# Fitting an antibody to a bacterial CBS domain-containing protein

How can one antibody accommodate charge, exposed backbone and hydrophobic surface together? This site on a bacterial CBS domain-containing protein presents all three: acidic helical residues lie beside a loop with small side chains and a patch of leucine and isoleucine.

Target sequence: MPIGEICNREVVVADTSLSVTEAAGLMRTHHVGDLVIVEDRGGRRHPVGILTDRDIAVEVVAAGVNPEALTAGDIMAAELATLGESEGLYEALRYMRDKGVRRMPVVDGDGALVGILTLDDLLTLFAEELTNVAKLLSRERQHETDVRR

Starting antibody Fv: VH: EVQLQESGPSLVKPSQTLSLTCSVTGDSNTRKAWSWIRKFPGNKLEYMGYISYSGKTKYHPSLKSRISITRDTSKNQHYLQLSSVTTEDTATYYCANPPYDYWGEGTLVTVSA VL: DIVLTQSPATLSVTPGDSVSLSCRASQSVSDYVHWYQQKSHESPRLLIKYASTLESGIPSRFSGSGSGTDFTLSINSVETEDFGMYFCQQLDSITITFGGGTKLEIK

Backbone model:
């Protein structure tokens, strides 16, 4: 199952120049705990970082610098891991586990942002699959009953 | 109180990788963000980079291609690696915690053939 | 990088004198400046936080003032233990920088 087909395509984005204050505002307005930080390359958005509400609360205070002068680019991590949209779910989960992250941007062959894969969305998908298995087992019992008649 | 101690080789040959360890004792469970700063002959202080509370790294752009800062929270240690050193990297190396109220004693590293 | 220019480079005084050391930033850094003392063969010692706040355990003869681009460290009645290097540091940027230092020496 290609992860491009199951990822969440509604991604809240910002650029590296967004102030930490504006970033917190976006998180509040959109009820999200993170932003995907992007750069415009040829009219398409390329992810360059992730900024979380924890990053704002912890990294800004811990750095000891003027928070009013800080931007998303200043406090986001130096490196970003991403998933290709054509990668399989198992490979994606293993990569996310190896990187120790609960979410990861999904990109196309040119590196442009397609969506985001989150642990919460995957748990929802697995719960739906368990429900479908339960329905299959119920139909199997009913089929056996009908055949015996 | 927090105490910081740098350790590593005092002499490194050009083109090699300089590797230093900063060991943290005292109130170490509450302080996980650490910086590396060096002082050149002539008393010039240079910020090199840091590893943040959550483990994210930020490096001075002039060093980005050569520097790596890592840590082992189980040992209360953080590490500096500086690759491809030259004699211009001869300096006293300090570890310090933001907002810079605690500094290590410093360790002099000489780069020479 | 934000450049911090300290003046004078060297200040020769007699114990008991009162002195002021200057730090000028290339752009406004608000009050995000720290001051340090470093004696020979020692690590930097934080004196003043955020332009004017005296660090715990530092003698009250030390004080700091200024905001924006111009900052001053003052020592009222210099003691023999005060001789050494003094550095300013800006914290208005994630890439912190230091001034070139002022050497306080005995006349």
């Amino acid at each position: 199952m290609p992860i491009g087909e199951i990822c969440n395509r509604e991604v809240v984005v910002a650029d590296t120049s967004l102030s930490v204050t504006e970033a917190a505002g976006l998180m509040r307005t959109h009820h999200v705990g993170d932003l995907v930080i992007v750069e415009d390359r040829g009219g398409r958005r390329h992810p360059v970082g992730i900024l979380t509400d924890r990053d704002i609360a912890v990294e800004v205070v811990a750095a000891g610098v003027n928070p009013e002068a800080l931007t998303a680019g200043d406090i986001m991590a130096a490196e970003l891991a991403t998933l290709g949209e054509s990668e399989g779910l198992y490979e994606a989960l293993r990569y996310m586990r190896d990187k120790g992250v609960r979410r990861m941007p999904v990109v196309d062959g040119d590196g442009a942002l397609v969506g985001i894969l989150t642990l919460d969305d995957l748990l929802t998908l697995f719960a739906e699959e368990l429900t479908n298995v339960a329905k299959l087992l119920s139909r199997e019992r009913q089929h056996e009953t009908d055949v015996r008649r | 109180e927090v105490q910081l101690q740098e350790s590593g080789p005092s002499l490194v040959k050009p083109s090699q990788t300089l590797s230093l360890t900063c060991s943290v004792t005292g109130d170490s469970n509450t302080r996980k963000a650490w910086s590396w700063i060096r002082k050149f002959p002539g008393n010039k202080l240079e910020y090199m980079g840091y590893i943040s509370y959550s483990g994210k790294t930020k490096y001075h752009p002039s060093l980005k291609s050569r520097i790596s800062i890592t840590r082992d929270t189980s040992k209360n240690q953080h590490y500096l690696q500086l690759s491809s050193v030259t004699t211009e990297d001869t300096a006293t190396y300090y570890c310090a915690n933001p907002p810079y109220d605690y500094w290590g004693e410093g360790t002099l590293v000489t780069v020479s053939a | 990088d934000i450049v911090l220019t300290q003046s004078p480079a060297t200040l020769s005084v007699t114990p008991g004198d009162s002195v002021s050391l200057s730090c000028r930033a290339s752009q406004s850094v608000s009050d995000y400046v720290h001051w340090y003392q470093q004696k020979s063969h020692e690590s930097p010692r934080l004196l003043i936080k955020y332009a004017s706040t005296l660090e715990s355990g530092i003698p009250s003869r030390f004080s700091g003032s200024g905001s924006g681009t111009d900052f001053t460290l003052s020592i009222n009645s210099v003691e023999t233990e005060d001789f050494g290097m003094y550095f300013c540091q800006q914290l208005d940027s994630i890439t912190i920088t230091f001034g070139g230092g002022t050497k306080l020496e005995i006349k």

Antibody residues are marked VH or VL and numbered sequentially along each chain. All structures and binding effects here are computed, with nothing measured at the bench.

Initially, VH Ser52 and Ser54 hydrogen-bond to target Glu59, VH Lys56 pairs with target Asp55, and VL Tyr32, Leu91 and Asp92 gather around target Val65 and Asn66. Each variant is built on and compared with the template, the best design so far.

## Variant 1

What does VL Tyr32Pro/Leu91Ile do?

Result: Predicted binding is sharply reduced. Both original residues rest against target Val65, and the variant cannot be placed reliably. Proline may remove useful aromatic packing, though the mutations are not separated here.

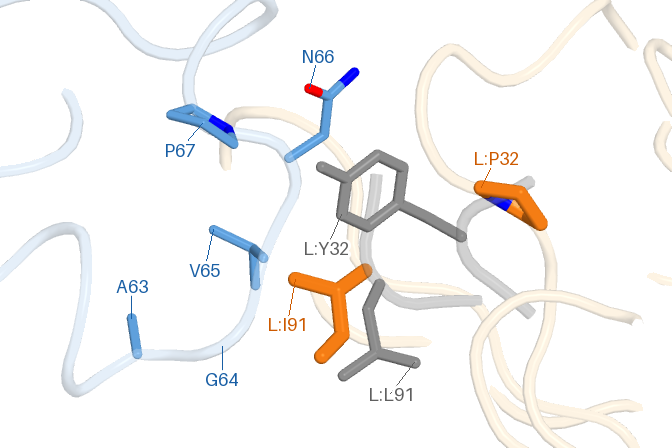
VL Tyr32Pro/Leu91Ile overlaid on the template pose near target Ala63 to Pro67, with old side chains gray, new ones orange and target residues blue. The close-ups each come from a single predicted structure, whose polar contacts are dashed; only those that persist from model to model count as bonds in the text.

## Variant 2

How does VL Ser30Asn/Leu91Ile fare?

Result: It is predicted to be neutral, so the template stays. VL Ile91 preserves packing with target Val65 and the backbone hydrogen bond to target Asn66, which VL Asn30 only grazes. This tolerance points to VL Tyr32Pro as the likelier problem in variant 1.

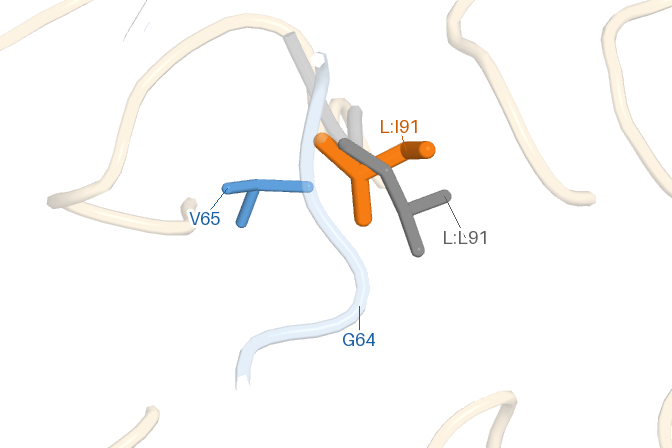
VL Leu91Ile beside target Gly64 and Val65, with the template overlaid on the new pose.

## Variant 3

What follows from VH Thr57Met with VL Tyr32Gly?

Result: The variant ranks far lower and has no dependable pose. VH Thr57 makes no steady target contact in the template, so losing the VL Tyr32 ring against target Val65 and Asn66 is the more plausible cause.

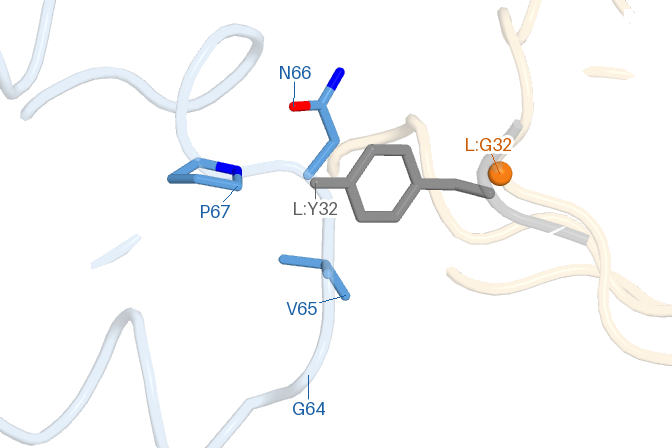
VL Tyr32Gly overlaid on the template pose near target Gly64 to Pro67.

## Variant 4

What about VH Pro98Leu with VL Asp92Asn?

Result: The pair underperforms in silico. VH Pro98 originally touches target Ala63, and VL Asp92 hydrogen-bonds to target Asn66. The new arrangement is uncertain, so contacts cannot explain the decline.

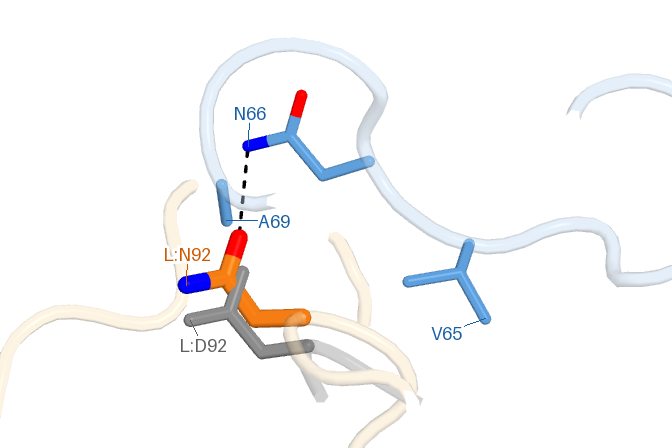
VL Asp92Asn near target Val65, Asn66 and Ala69.

## Variant 5

Where does VH Lys56Phe with VL Asp92Met rank?

Result: It ranks far lower, with no trustworthy placement. Phenylalanine cannot form lysine's salt bridge to target Asp55, and methionine is a poor hydrogen-bond partner for target Asn66. Either loss could matter.

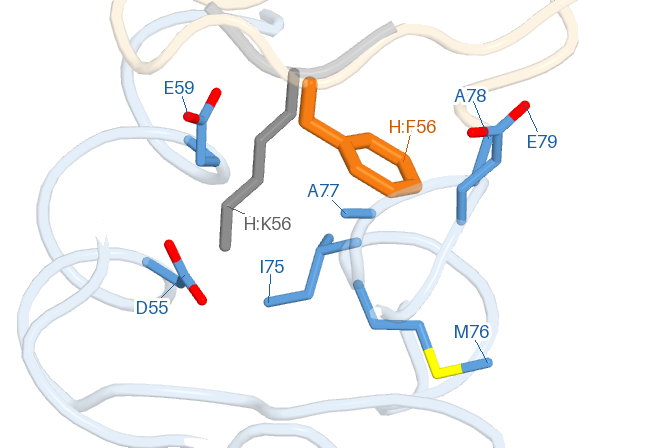
VH Lys56Phe overlaid on the template pose near target Asp55, Glu59 and Ala77.

## Variant 6

How does VH Pro98Tyr with VL Ser30Thr compare?

Result: It is predicted to be strongly deleterious, and its pose is unresolved. VL Ser30 has no steady target contact, so suspicion falls on fitting a large ring where VH Pro98 meets target Ala63.

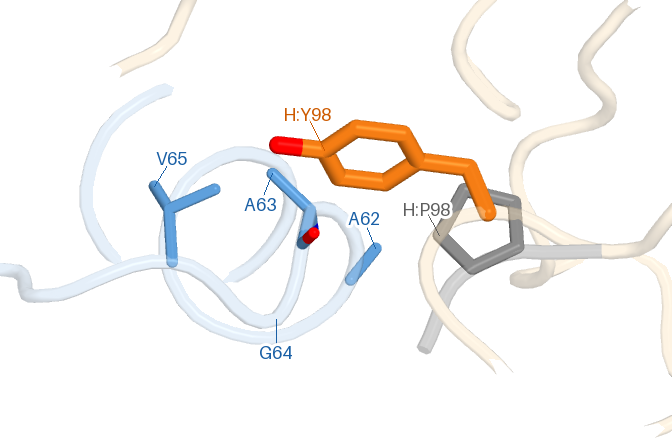
VH Pro98Tyr overlaid on the template pose near target Ala62 to Val65.

## Variant 7

What happens with VH Tyr53Trp/Pro98Tyr?

Result: Predicted binding is greatly reduced. The original residues lie against target Val58 and Ala63, respectively. Larger replacements may crowd that surface, but no reliable structure confirms this.

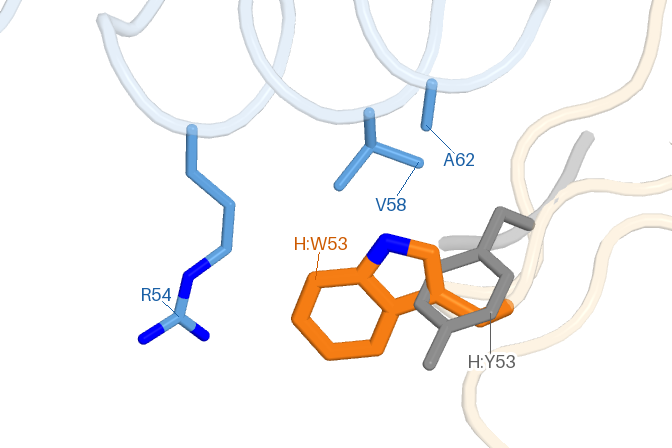
VH Tyr53Trp near target Arg54, Val58 and Ala62.

## Variant 8

What is the effect of VH Ser54Arg with VL Leu91Tyr?

Result: The variant badly underperforms in silico, and its placement is unclear. VH Ser54 originally hydrogen-bonds to target Glu59, while VL Leu91 sits against target Val65. Added bulk at either position might outweigh arginine's attraction to the acidic helix.

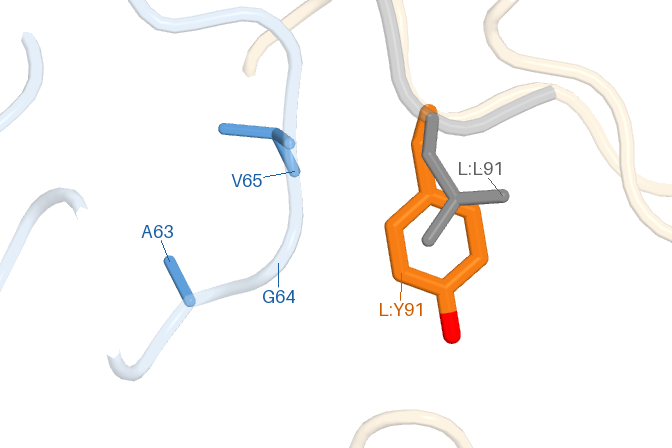
VL Leu91Tyr overlaid on the template pose near target Ala63, Gly64 and Val65.

## Variant 9

How does VH Tyr53Lys/Pro98Val perform?

Result: It ranks lower, without a convincing pose. Lysine removes the ring against target Val58 and may bring positive charge near target Arg54. Valine's effect beside target Ala63 cannot be separated from this.

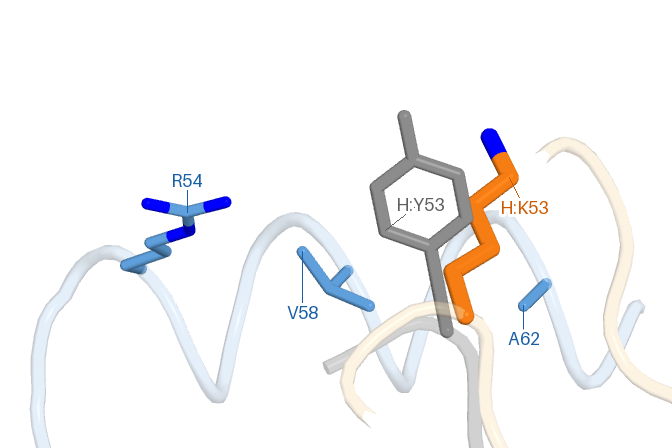
VH Tyr53Lys near target Arg54, Val58 and Ala62.

## Variant 10

What does VH Ala33Asn/Pro99Gly do?

Result: It outperforms the template in silico and replaces it. VH Asn33 packs against target Glu59, whereas alanine had no steady contact. VH Gly99 brushes target Ala62 and Ala63 instead of Gly64, and may let its loop relax. Target Glu59 also trades hydrogen bonds with VH Ser52 and Ser54 for one with VH Tyr50. Either mutation could drive the gain.

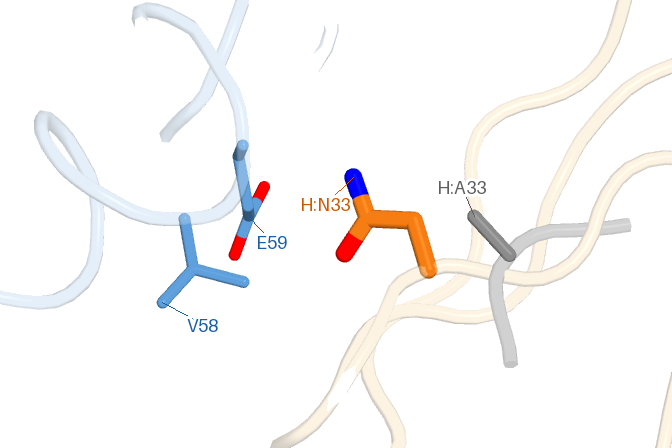
VH Ala33Asn beside target Val58 and Glu59.

## Variant 11

How does VL Ser93Asn/Ile94Leu fare?

Result: Predicted binding is much reduced. In the template, VL Ser93 skims target Val65 and Leu70, while VL Ile94 packs against target Leu70. Without a reliable new pose, the cause remains open.

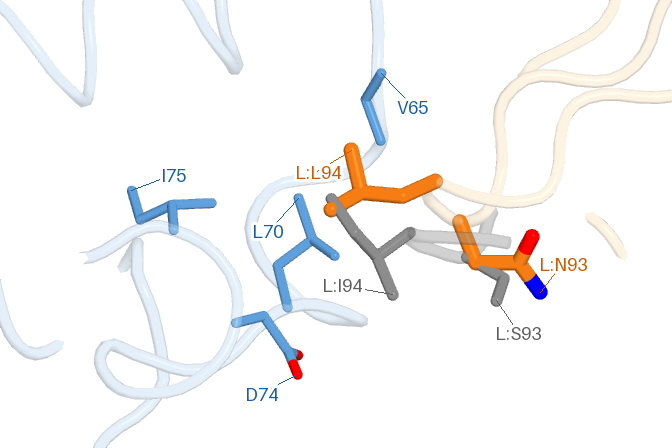
VL Ser93Asn/Ile94Leu near target Val65, Leu70, Asp74 and Ile75.

## Variant 12

What follows from VH Ser54Lys with VL Asp92Gln?

Result: The pair is predicted to be strongly deleterious. VH position 54, previously just grazing target Glu59, gains a salt bridge to target Asp55. However, VH Lys56 loses its own bridge there, and VH Lys58 loses contacts with target Ile75 and Met76. Since VL Gln92 preserves the contacts with target Asn66, competition between lysines seems the likelier explanation.

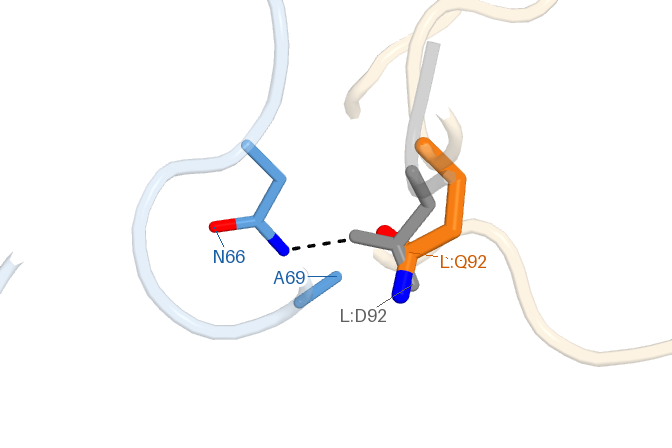
VL Asp92Gln beside target Asn66 and Ala69.

## Variant 13

What happens with VL Leu91Gly/Asp92Gln?

Result: Predicted binding is improved, and both mutations join the template. VL Gly91 gives up packing with target Gly64 and Val65 but keeps its backbone bond to target Asn66. VL Gln92 still hydrogen-bonds to that asparagine and now reaches target Ala69.

Nearby, VL His34 gains a hydrogen bond to the target Gly64 backbone, and VL Tyr32 meets target Pro67. Removing leucine may let these neighbors settle closer, although glutamine could also contribute.

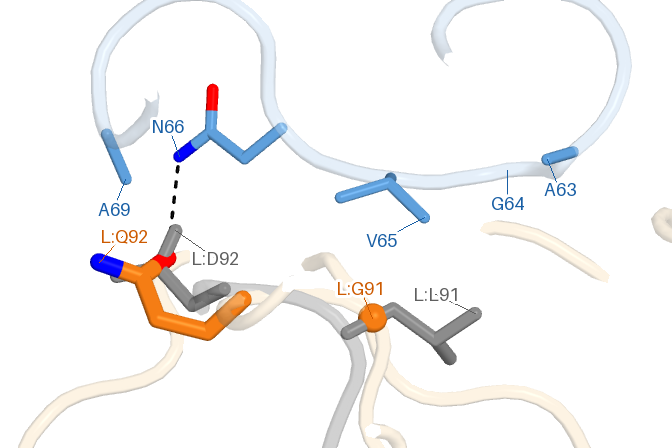
VL Leu91Gly/Asp92Gln near target Gly64, Val65, Asn66 and Ala69.

## Variant 14

Where does VH Pro98Leu with VL Ile94Leu rank?

Result: It ranks higher and becomes the template. Packing at VH position 98 shifts from target Ala63 to Glu59, while VH Asn33 moves onto target Val58. VL Leu94 keeps target Leu70 and adds target Ile75, suggesting a better hydrophobic fit. Both mutations appeared in lower-ranking variants, so their partners or the surrounding template probably matter.

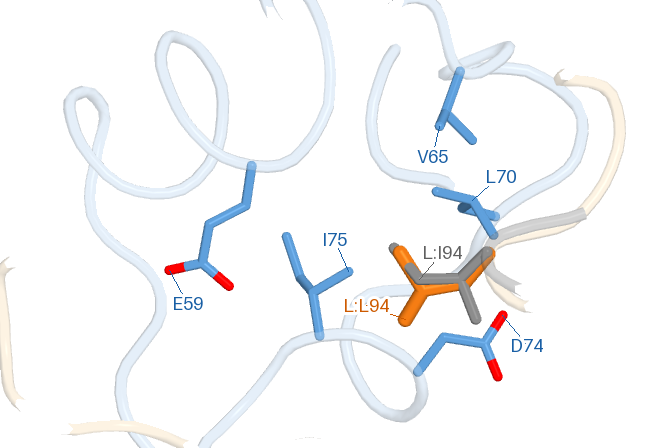
VL Ile94Leu near target Val65, Leu70, Asp74 and Ile75.

## Variant 15

What about VL Tyr32Trp/Gly91Lys?

Result: It underperforms severely in silico and cannot be positioned with confidence. In the template, VL Tyr32 spans target Gly64 through Pro67, and VL Gly91 bonds to that loop's backbone. Larger side chains may obstruct this close approach.

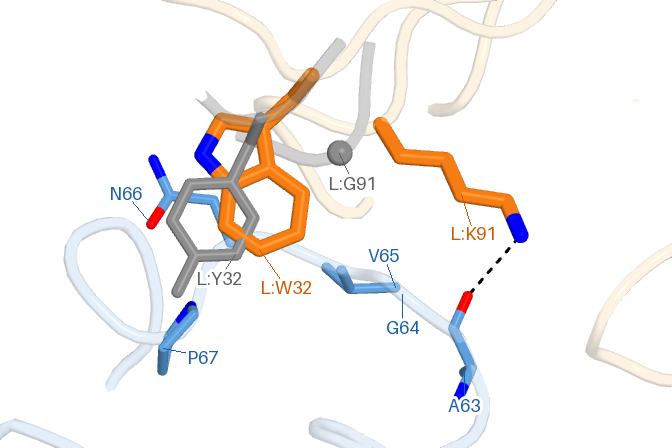
VL Tyr32Trp/Gly91Lys near target Ala63 to Pro67.

## Variant 16

How does VH Lys56Arg with VL Gln92Tyr compare?

Result: The variant ranks far lower, its pose uncertain. VH Lys56 bridges target Asp55 and Glu59 and bonds to the target Ile75 backbone. Arginine preserves the charge but perhaps not the geometry, while tyrosine may disrupt the hydrogen bond to target Asn66.

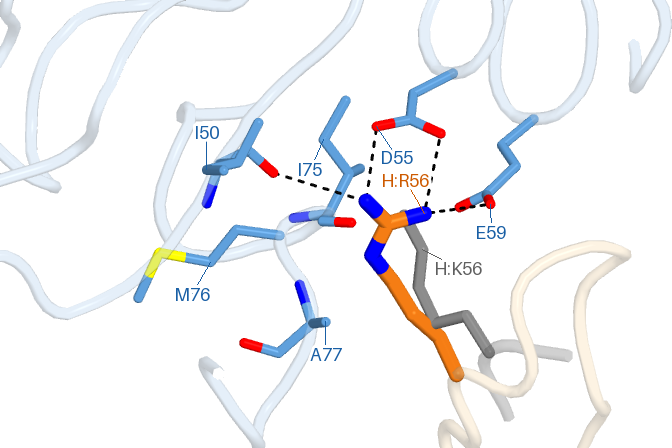
VH Lys56Arg near target Asp55, Glu59, Ile75 and Ala77.

## Variant 17

What does VL Ser30Thr/Gly91Ser do?

Result: Predicted binding is reduced. VL position 30 still only grazes target Asn66. VL Ser91 adds packing with target Val65 and a hydrogen bond to the target Gly64 backbone, but VL His34 loses its contacts with that glycine, and VL Tyr32 leaves target Pro67. Serine may displace more useful interactions than it supplies.

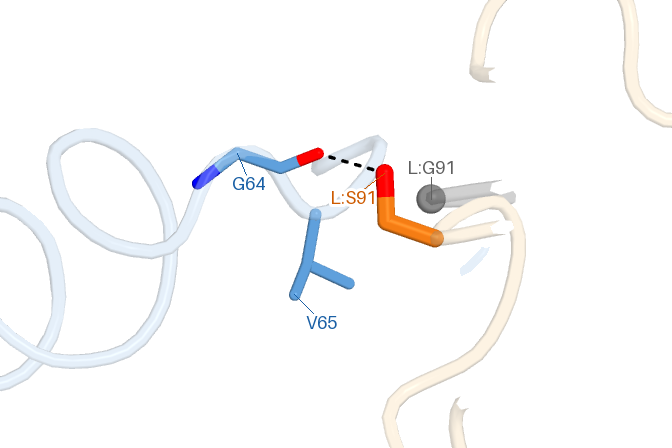
VL Gly91Ser beside target Gly64 and Val65.

## What the predictions favor

The best design is variant 14, carrying VH Ala33Asn/Pro98Leu/Pro99Gly and VL Leu91Gly/Asp92Gln/Ile94Leu. It ranks far higher than the start, and its interface is modelled with moderate confidence.

Final sequences: VH: EVQLQESGPSLVKPSQTLSLTCSVTGDSNTRKNWSWIRKFPGNKLEYMGYISYSGKTKYHPSLKSRISITRDTSKNQHYLQLSSVTTEDTATYYCANLGYDYWGEGTLVTVSA VL: DIVLTQSPATLSVTPGDSVSLSCRASQSVSDYVHWYQQKSHESPRLLIKYASTLESGIPSRFSGSGSGTDFTLSINSVETEDFGMYFCQQGQSLTITFGGGTKLEIK

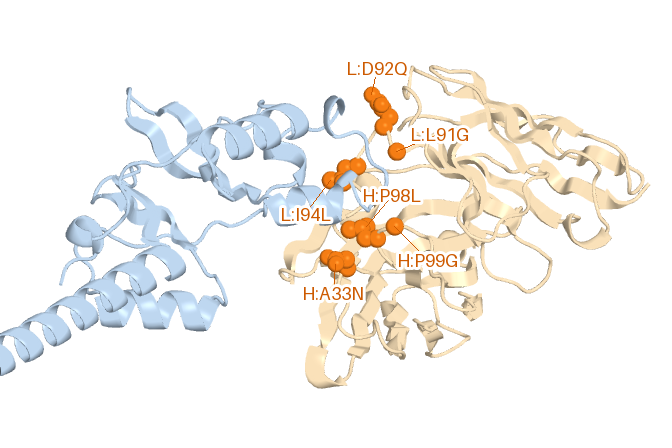
The final complex, with the target pale blue, the antibody pale orange and side chains that differ from the start as orange spheres.

Along the acidic helix, the predictions favor VH Lys56 for salt bridges, with VH Tyr50 and Tyr53 supplying hydrogen bonds and packing. VH Asn33 and Leu98 lie against target Val58 and Glu59, accompanied by flexible VH Gly99, while VH Lys58 bonds to the backbone of target Asp74 and Met76.

Around the target loop, they favor aromatic VL Tyr32, polar VL Gln92 facing target Asn66, and tiny VL Gly91, which appears to leave VL His34 room to reach the target backbone. Aliphatic VL Leu94 covers target Leu70 and Ile75.

They disfavor replacing VL Tyr32, VH Tyr53 or VH Lys56, putting long cations at VH 54, or placing tyrosine at VH 98, VL 91 or VL 92. Because the mutations came in pairs, these preferences are inferences, and each new contact should be weighed against what its neighbors lose.